# Nanobody mutants against glutaredoxin

Target, glutaredoxin: MPAVRMYSTRICPYCMMAERLLNQKGVQVEKILIDHDREQMQKMIELTQRRTVPQIFIGEYHVGGYDDLVALEVAGKLDELLKAD

Starting nanobody, numbered sequentially along the chain: QVQLQESGGGLVQAGGSLRLSCAASGRTFSITLMGWYRQAPGKEREFVATILWNGVTGYADSVKGRFTISRDNAKNTVYLQMNSLKPEDTAVYYCAADNGKNGEHRIAPMDWDYWGQGTQVTVSS

The two are predicted to dock like this:
């Protein structure tokens, strides 16, 4: 199962919702806090071209935000990504 | 396009309570995230509490357990119930709202789409 990482802030309701959905799939999410970490914030911006949170990665695949995660789940693709390799 | 109006501020003794209200008007259908920030004299504006359209909430550690944010979607109004107030809670309290596109929100507090004018809360010892 690939590593699941999420760029987040300490207080982020959409991040909480994304984490809840992933936890329901049996996934432990590695949260990367960017509120006071300029290096991690710049890395997120470089990888995603976005200045918003959450930004969710399954392995090297950039999912996007909460709505993007939900779209994968509704389409039946999220379980496939979580099982990859 | 969206106007936010705070009310309910005032002077209160330590240990007391206040309830702030923030009424949103205008084109409010796209707002998914509302919240409260505060700014004490000589300090940067800091996050207090936030609420999503579906009722999911978040709080700063300094207010957790003492403050409760709630939302009345029929009135387009968000409330901040502030209990067990301390002199350190003295600040101008601002209501803010963000469109929250794609289930994402901006990370810099000053970048949110809409802001109210602020309401003063003063907690005396």
């Amino acid at each position: 199962m690939p590593a699941v990482r999420m760029y987040s802030t300490r207080i982020c309701p959409y991040c909480m919702m994304a984490e809840r959905l992933l936890n329901q799939k049996g996934v432990q999410v590695e949260k990367i806090l960017i509120d006071h970490d300029r290096e991690q914030m710049q890395k997120m911006i470089e990888l995603t071209q976005r200045r918003t949170v959450p930004q969710i990665f399954i392995g090297e695949y950039h999912v996007g935000g909460y709505d993007d995660l939900v779209a994968l789940e509704v389409a039946g693709k999220l379980d496939e990504l979580l099982k990859a390799d | 396009q969206v106007q936010l109006q705070e009310s309910g501020g005032g002077l209160v003794q330590a240990g007391g309570s206040l309830r702030l209200s923030c009424a949103a008007s205008g084109r409010t259908f796209s707002i998914t995230l509302m919240g409260w920030y505060r700014q004490a004299p000589g300090k940067e504006r800091e996050f207090v509490a936030t609420i999503l359209w579906n009722g999911v909430t978040g709080y700063a550690d300094s207010v957790k357990g003492r403050f409760t944010i709630s939302r009345d979607n029929a009135k387009n109004t968000v409330y901040l119930q502030m209990n067990s107030l301390k002199p350190e809670d003295t600040a101008v309290y601002y209501c803010a709202a963000d469109n929250g596109k794609n289930g994402e929100h901006r990370i810099a507090p000053m970048d949110w789409d809409y802001w109210g004018q602020g309401t003063q809360v003063t907690v005396s010892s």

All structures and binding effects described here were computed, and none was measured.

## Asn54Ile and Gly103Leu

The first mutant changed two nanobody loops. Asn54 in CDR2 had rested against target Met17, while Gly103 in CDR3 had used its backbone to hydrogen-bond with target Asp67 and the backbone of Tyr66. Predicted affinity was lower than for the starting design. No reliable bound structure emerged to explain the drop, and neither change could be blamed individually. The starting design was kept.

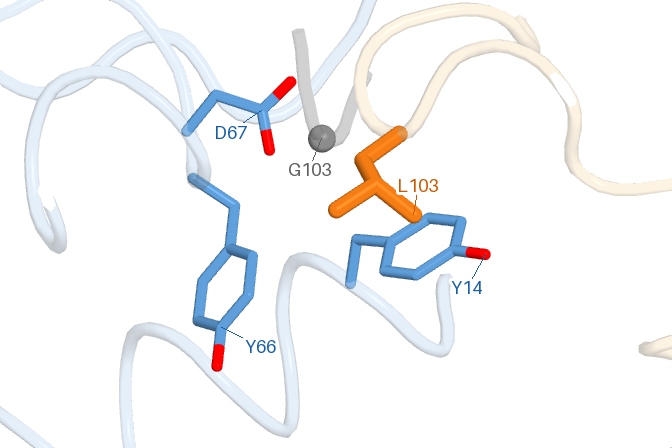
Gly103Leu near target Tyr14, Tyr66 and Asp67, with the old residue in gray, the new one in orange and the target in blue. Here and below, any dashes link polar atoms that lie close in one sampled model; the description keeps to bonds found in a majority of the models.

## Ala108Phe and Met110Glu

Neither Ala108 nor Met110, both in CDR3, had made a consistent contact with the target. Replacing them with phenylalanine and glutamate was expected to enhance affinity. Phe108 lay against target Met41 and Arg51, while Glu110 only grazed Arg51. Elsewhere in the binder, Asp111 gained a salt bridge to that arginine, Arg106 met target Thr52, and Val56 lost touch with target Met17.

An aromatic ring can cover methionine and the hydrocarbon part of arginine, and nearby acids complement arginine's charge. Either effect may have helped, since the changes were not tested separately. This mutant became the best design so far.

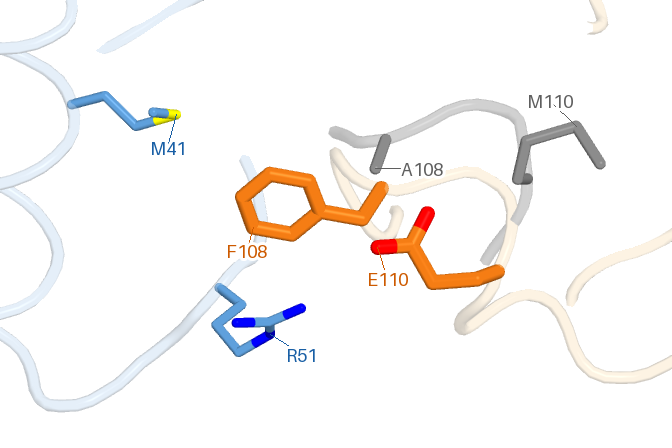
Ala108Phe and Met110Glu with target Met41 and Arg51.

## Thr57Asn

Thr57 in CDR2, which had no regular partner on the target, was changed to asparagine. Predicted affinity stayed about level with that of the best design so far. Asn57 found no partner either, so exchanging these small polar residues probably mattered little to the interface. Threonine was retained.

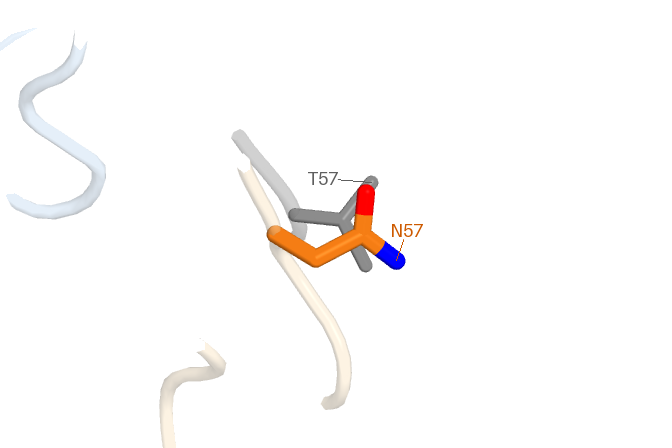
Thr57Asn, with no target residue close enough to be drawn.

## Leu52Lys and Phe108Trp

Leu52 in CDR2 had covered Pro13, Tyr14 and Met17 on a target helix, and Phe108 in CDR3 had touched target Met41 and Arg51. With lysine and tryptophan in their places, the nanobody was predicted to bind far more weakly. It could not be placed on the target with confidence. A charge against that largely nonpolar helix surface may have been costly, or the larger ring may have fitted poorly. Both changes were dropped.

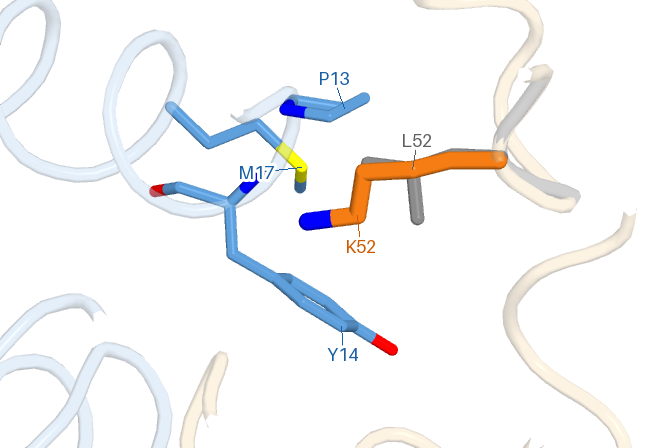
Leu52Lys laid onto the earlier design's pose, beside target Pro13, Tyr14 and Met17.

## Tyr59Arg

Arginine replaced Tyr59, a CDR2 residue that had only brushed target Ile11. The change was expected to leave affinity much the same. Arg59 touched Ile11 just as lightly, and binder Val56 lost a contact with target Met16. Position 59 seemed peripheral enough to tolerate a charge, but the change was not carried forward.

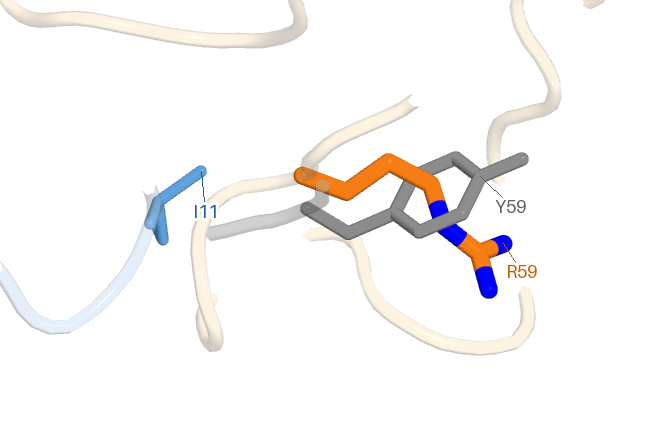
Tyr59Arg next to target Ile11.

## Gly58Tyr

The neighboring Gly58, also in marginal contact with target Ile11, was changed to tyrosine. This mutant was predicted to bind more weakly. Tyr58 reached target Met16 and binder Leu33 met target Pro13, but binder Val56 came away from both of those target residues, and binder Arg106 left target Thr52. The added ring probably disturbed more useful packing than it supplied. Glycine stayed.

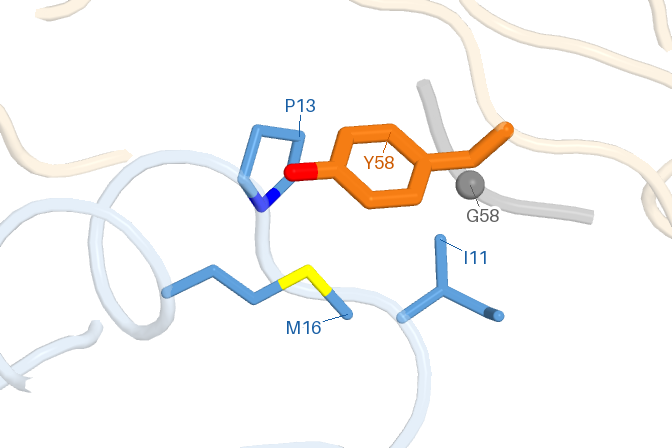
Gly58Tyr with target Ile11, Pro13 and Met16.

## Gly103Tyr

Tyrosine was placed at Gly103, where the CDR3 backbone had hydrogen-bonded to target Tyr66 and Asp67. Predicted affinity was far lower, and the change was discarded. The bound arrangement was too uncertain to assign new contacts. One possible reason was that a bulky, rigid ring could not be accommodated where the loop ran so close to the target helix.

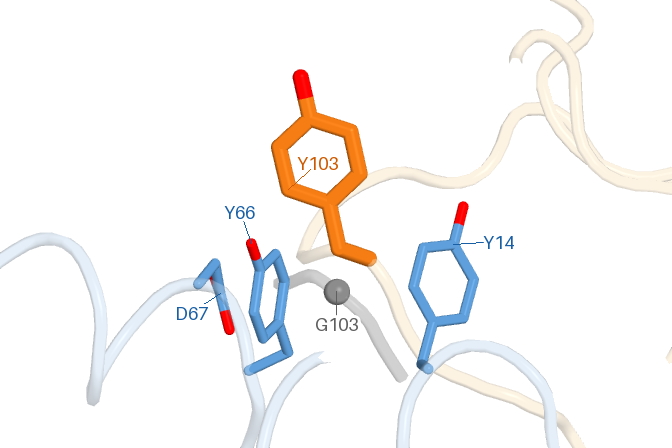
Gly103Tyr among target Tyr14, Tyr66 and Asp67.

## His105Trp

His105 in CDR3 had leaned on target Cys12 and Val53, with a hydrogen bond between its backbone and that of Val53. Changing it to tryptophan made little difference to predicted affinity. Trp105 preserved those interactions and also reached target Ile11. Touching more of the target was apparently not enough by itself, and the best design so far kept histidine.

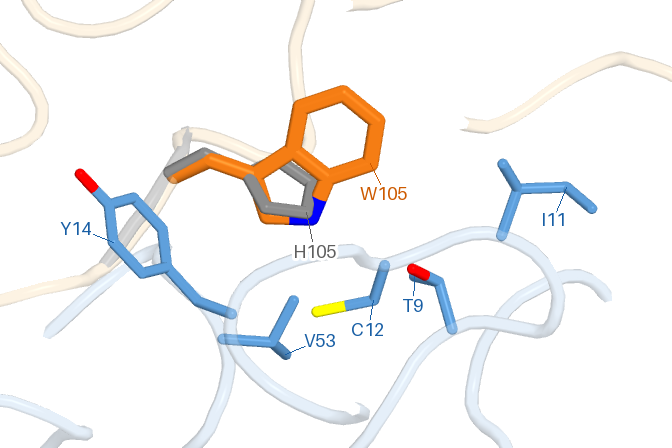
His105Trp with target Thr9, Ile11, Cys12, Tyr14 and Val53.

## Leu52Phe and Gly103Tyr

Tyrosine at binder position 103 was next paired with phenylalanine at 52. Leu52 had contacted target Pro13, Tyr14 and Met17, and Gly103 had bonded to target Tyr66 and Asp67. The pair was expected to reduce affinity and was not kept. No dependable structure was obtained. Tyr103 was the likely burden, given its effect alone. The drop was smaller this time, so Phe52 may have offset some of it, although no contacts were available to show how.

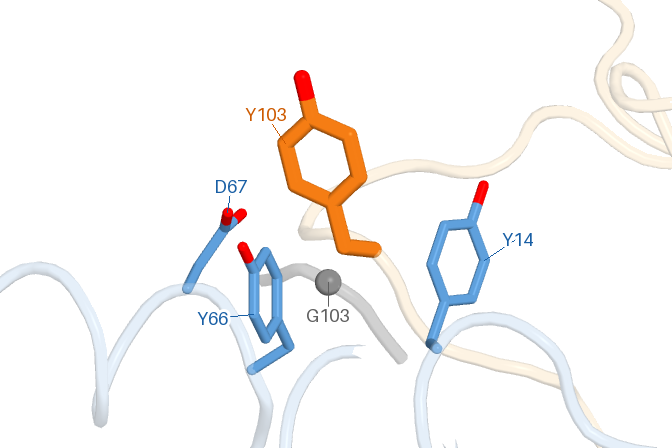
The Gly103Tyr change of the double mutant, near target Tyr14, Tyr66 and Asp67.

## Arg106Tyr

Arg106 in CDR3, which had rested on target Thr52, became tyrosine. The mutant was predicted to bind about as tightly as the best design so far. Tyr106 lay against both Arg51 and Thr52 of the target, while binder Val56 lost target Met16. The gain and loss may have balanced, and a positive charge seemed unnecessary here. The change was set aside.

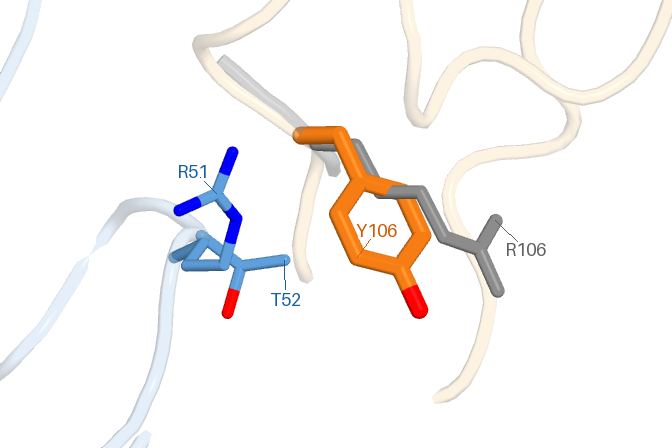
Arg106Tyr beside target Arg51 and Thr52.

## Tyr59Leu

Leucine was tried in place of binder Tyr59, which had skimmed target Ile11. Predicted affinity was essentially unchanged. Leu59 made the same faint contact, and binder Val56 again lost target Met16. With aromatic, charged and aliphatic residues faring alike, this side chain probably contributed little. Tyrosine remained.

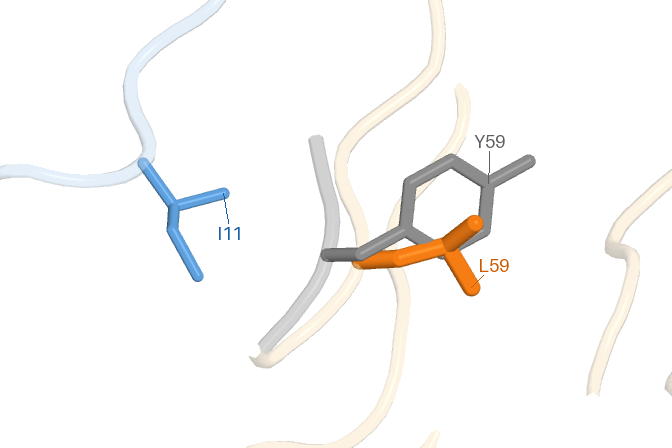
Tyr59Leu next to target Ile11.

## Gly103Leu

Leucine was now introduced alone at binder Gly103, the backbone partner of target Tyr66 and Asp67. It was expected to have little effect on affinity. Leu103 made side-chain contacts with target Tyr14, Tyr66 and Asp67, but glycine's hydrogen bonds disappeared. Binder Asn102 lost its backbone bond to target Asp67, and binder Arg106 left target Thr52. Binder Glu104 lost its bond to target Gln55 and lay near the like-charged Asp67.

New packing apparently compensated for these losses, a trade that the larger tyrosine may have been unable to make. This also cast suspicion on Asn54Ile in the first mutant, although the background differed. Glycine was retained.

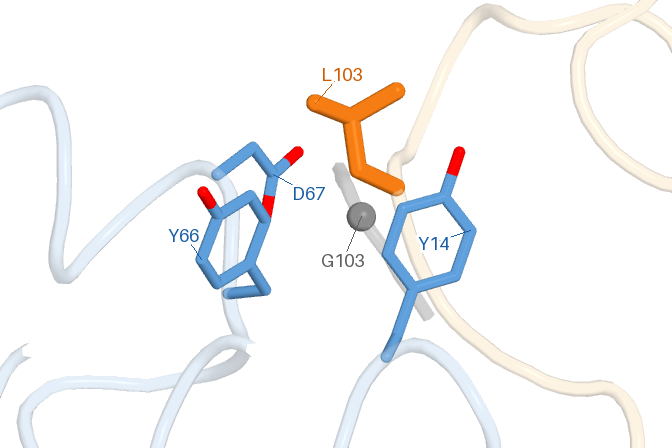
Gly103Leu among target Tyr14, Tyr66 and Asp67.

## His105Met

Methionine replaced binder His105, which had contacted target Cys12 and Val53. The resulting nanobody was predicted to bind far more tightly. Met105 kept both contacts and the backbone hydrogen bond to Val53, and added target Ile11. Binder Leu33 also settled against target Pro13 and Tyr14, and binder Thr50 gained a hydrogen bond to the Ile11 backbone.

Tryptophan had reached the same target residues without benefit, so shape probably made the difference. A slender, flexible, nonpolar chain may have fitted between the target loops and let the rest of the nanobody seat better. This mutant became the best design so far.

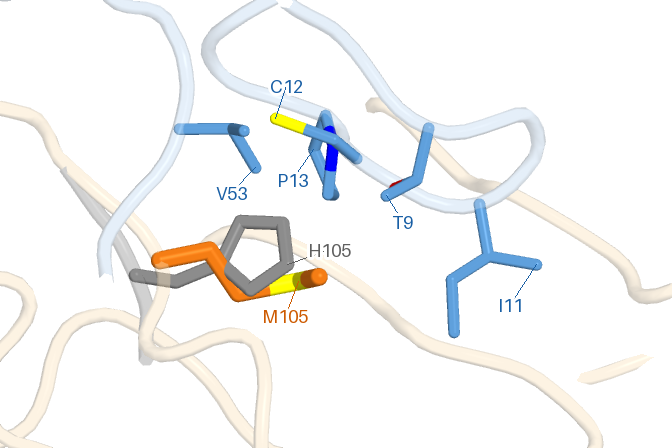
His105Met with target Thr9, Ile11, Cys12, Pro13 and Val53.

## Thr32Gly

Thr32 in CDR1 had formed a hydrogen bond with target Tyr14. Removing its side chain was expected to reduce affinity. Gly32 hardly reached Tyr14, binder Leu33 lost target Pro13 and Tyr14, and binder Val56 lost target Met16. In this background, threonine seemed to help hold CDR1 against the helix, and it was kept.

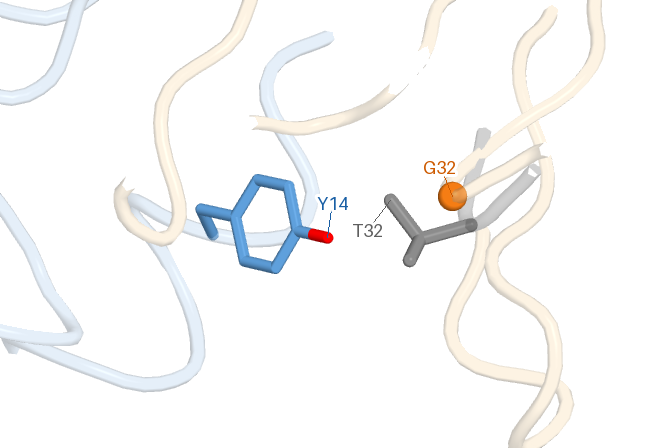
Thr32Gly beside target Tyr14.

## Thr50Arg

Thr50 in CDR2 had sat against target Ile11 and Pro13 and hydrogen-bonded to the Ile11 backbone. With arginine there, predicted affinity was far lower. Arg50 made only glancing contact with Ile11, binder Thr32 lost its bond to target Tyr14, and binder Leu33 left Pro13 and Tyr14. Binder Leu52, Trp53 and Phe108 gained contacts with target Ile11, Pro13 and Ile45, respectively. The long, charged side chain probably lacked room and shifted the nanobody, so threonine stayed.

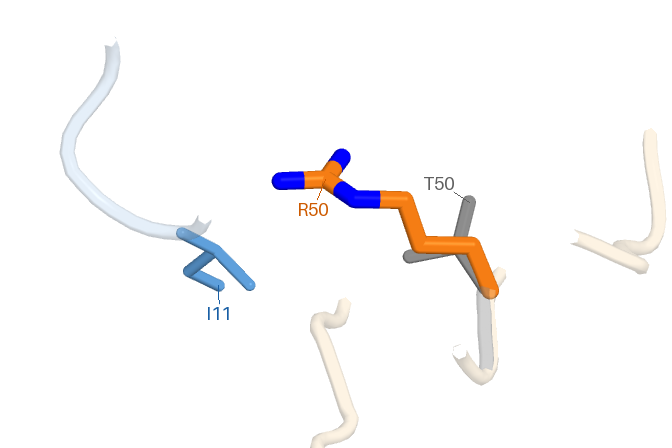
Thr50Arg near target Ile11, with the old binder laid onto the new pose.

## Arg106Pro

Binder Arg106, in contact with target Thr52, was changed to proline. Predicted affinity was higher. Pro106 itself only brushed target Arg51 and Thr52, but binder Glu110 formed a salt bridge with Arg51. Binder Asn102 gained a backbone hydrogen bond to target Tyr66, and binder Glu104 closed against target Val53. The bond from binder Thr50 to target Ile11 was lost, as was a salt bridge between binder Asp61 and target Arg10.

Tyrosine had also removed the positive charge, without a gain in the earlier background. Proline may therefore have helped by restricting CDR3 to a favorable shape. The change was carried forward.

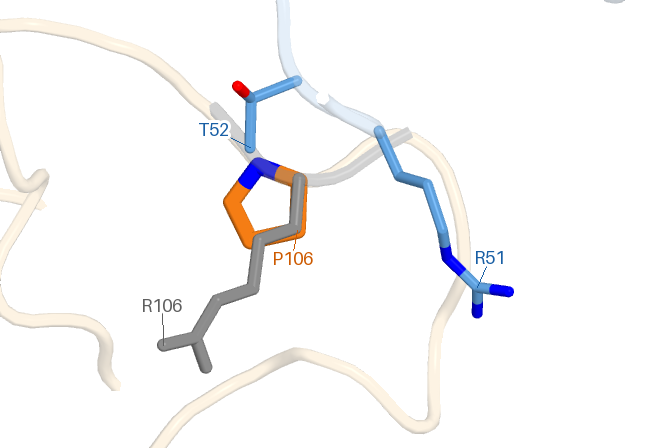
Arg106Pro beside target Arg51 and Thr52.

## Thr32Gly and Ile107Leu

This mutant combined glycine at 32 with leucine at 107. Binder Thr32 had hydrogen-bonded to target Tyr14. Ile107 in CDR3 had nestled among target Ile34, Met41, Arg51, Thr52 and Val53, with a backbone bond to Arg51. Together the changes were expected to leave affinity about the same.

Gly32 lost the hydrogen bond, while Leu107 kept everything except the Thr52 contact. Since Thr32Gly alone had lowered predicted affinity, either leucine compensated or the Pro106 background was more forgiving. The contacts did not settle which, and neither change was kept.

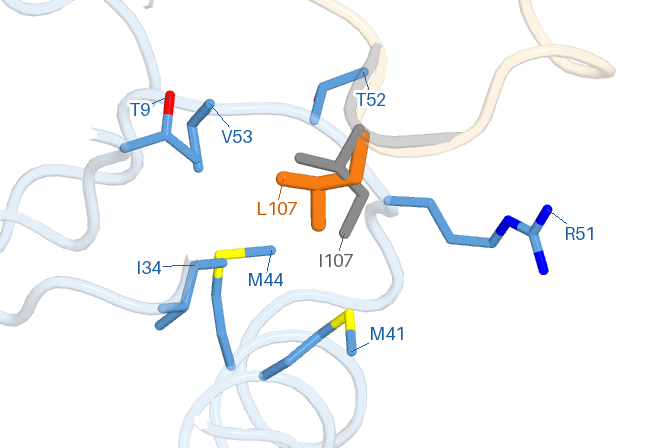
Ile107Leu among target residues including Ile34, Met41, Arg51, Thr52 and Val53.

## The final design

The best design overall carried His105Met, Arg106Pro, Ala108Phe and Met110Glu, all in CDR3. It was predicted to bind far more tightly than the starting nanobody, and its interface was modelled with confidence.

Final sequence: QVQLQESGGGLVQAGGSLRLSCAASGRTFSITLMGWYRQAPGKEREFVATILWNGVTGYADSVKGRFTISRDNAKNTVYLQMNSLKPEDTAVYYCAADNGKNGEMPIFPEDWDYWGQGTQVTVSS

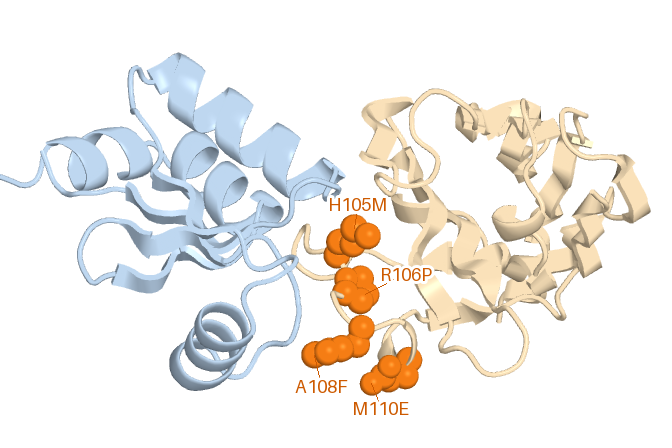
The whole final complex, with the target in pale blue, the binder in pale orange and the side chains that differ from the start as orange spheres.

## What glutaredoxin wants from a binder

The predictions favored a CDR3 that combined backbone hydrogen bonds with well-fitted nonpolar side chains. Binder Asn102 and Gly103 bonded to target Tyr66 and Asp67. Flexible methionine was preferred over histidine or tryptophan at 105, beside target Ile11, Cys12 and Val53, and proline was preferred at 106. Binder Ile107 and Phe108 together covered target Ile34, Met41, Ile45 and Arg51. Acidic binder residues met the target's basic loop, Glu104 pairing with Arg50, and Glu110 and Asp111 with Arg51.

Against the target helix bearing Pro13, Tyr14 and Met16, the favored design used uncharged side chains: Thr32 for a hydrogen bond, a compact Thr50, and nonpolar Leu33, Leu52 and Val56. Framework Phe47 covered target Ile11, while binder positions 57 and 59 were indifferent to the changes tried.

The predictions argued against tyrosine at binder positions 58 and 103 and against arginine at 50, and glycine at 32 was unfavorable on its own. Lysine at 52, isoleucine at 54 and tryptophan at 108 remained suspect, although each was tried only alongside another change.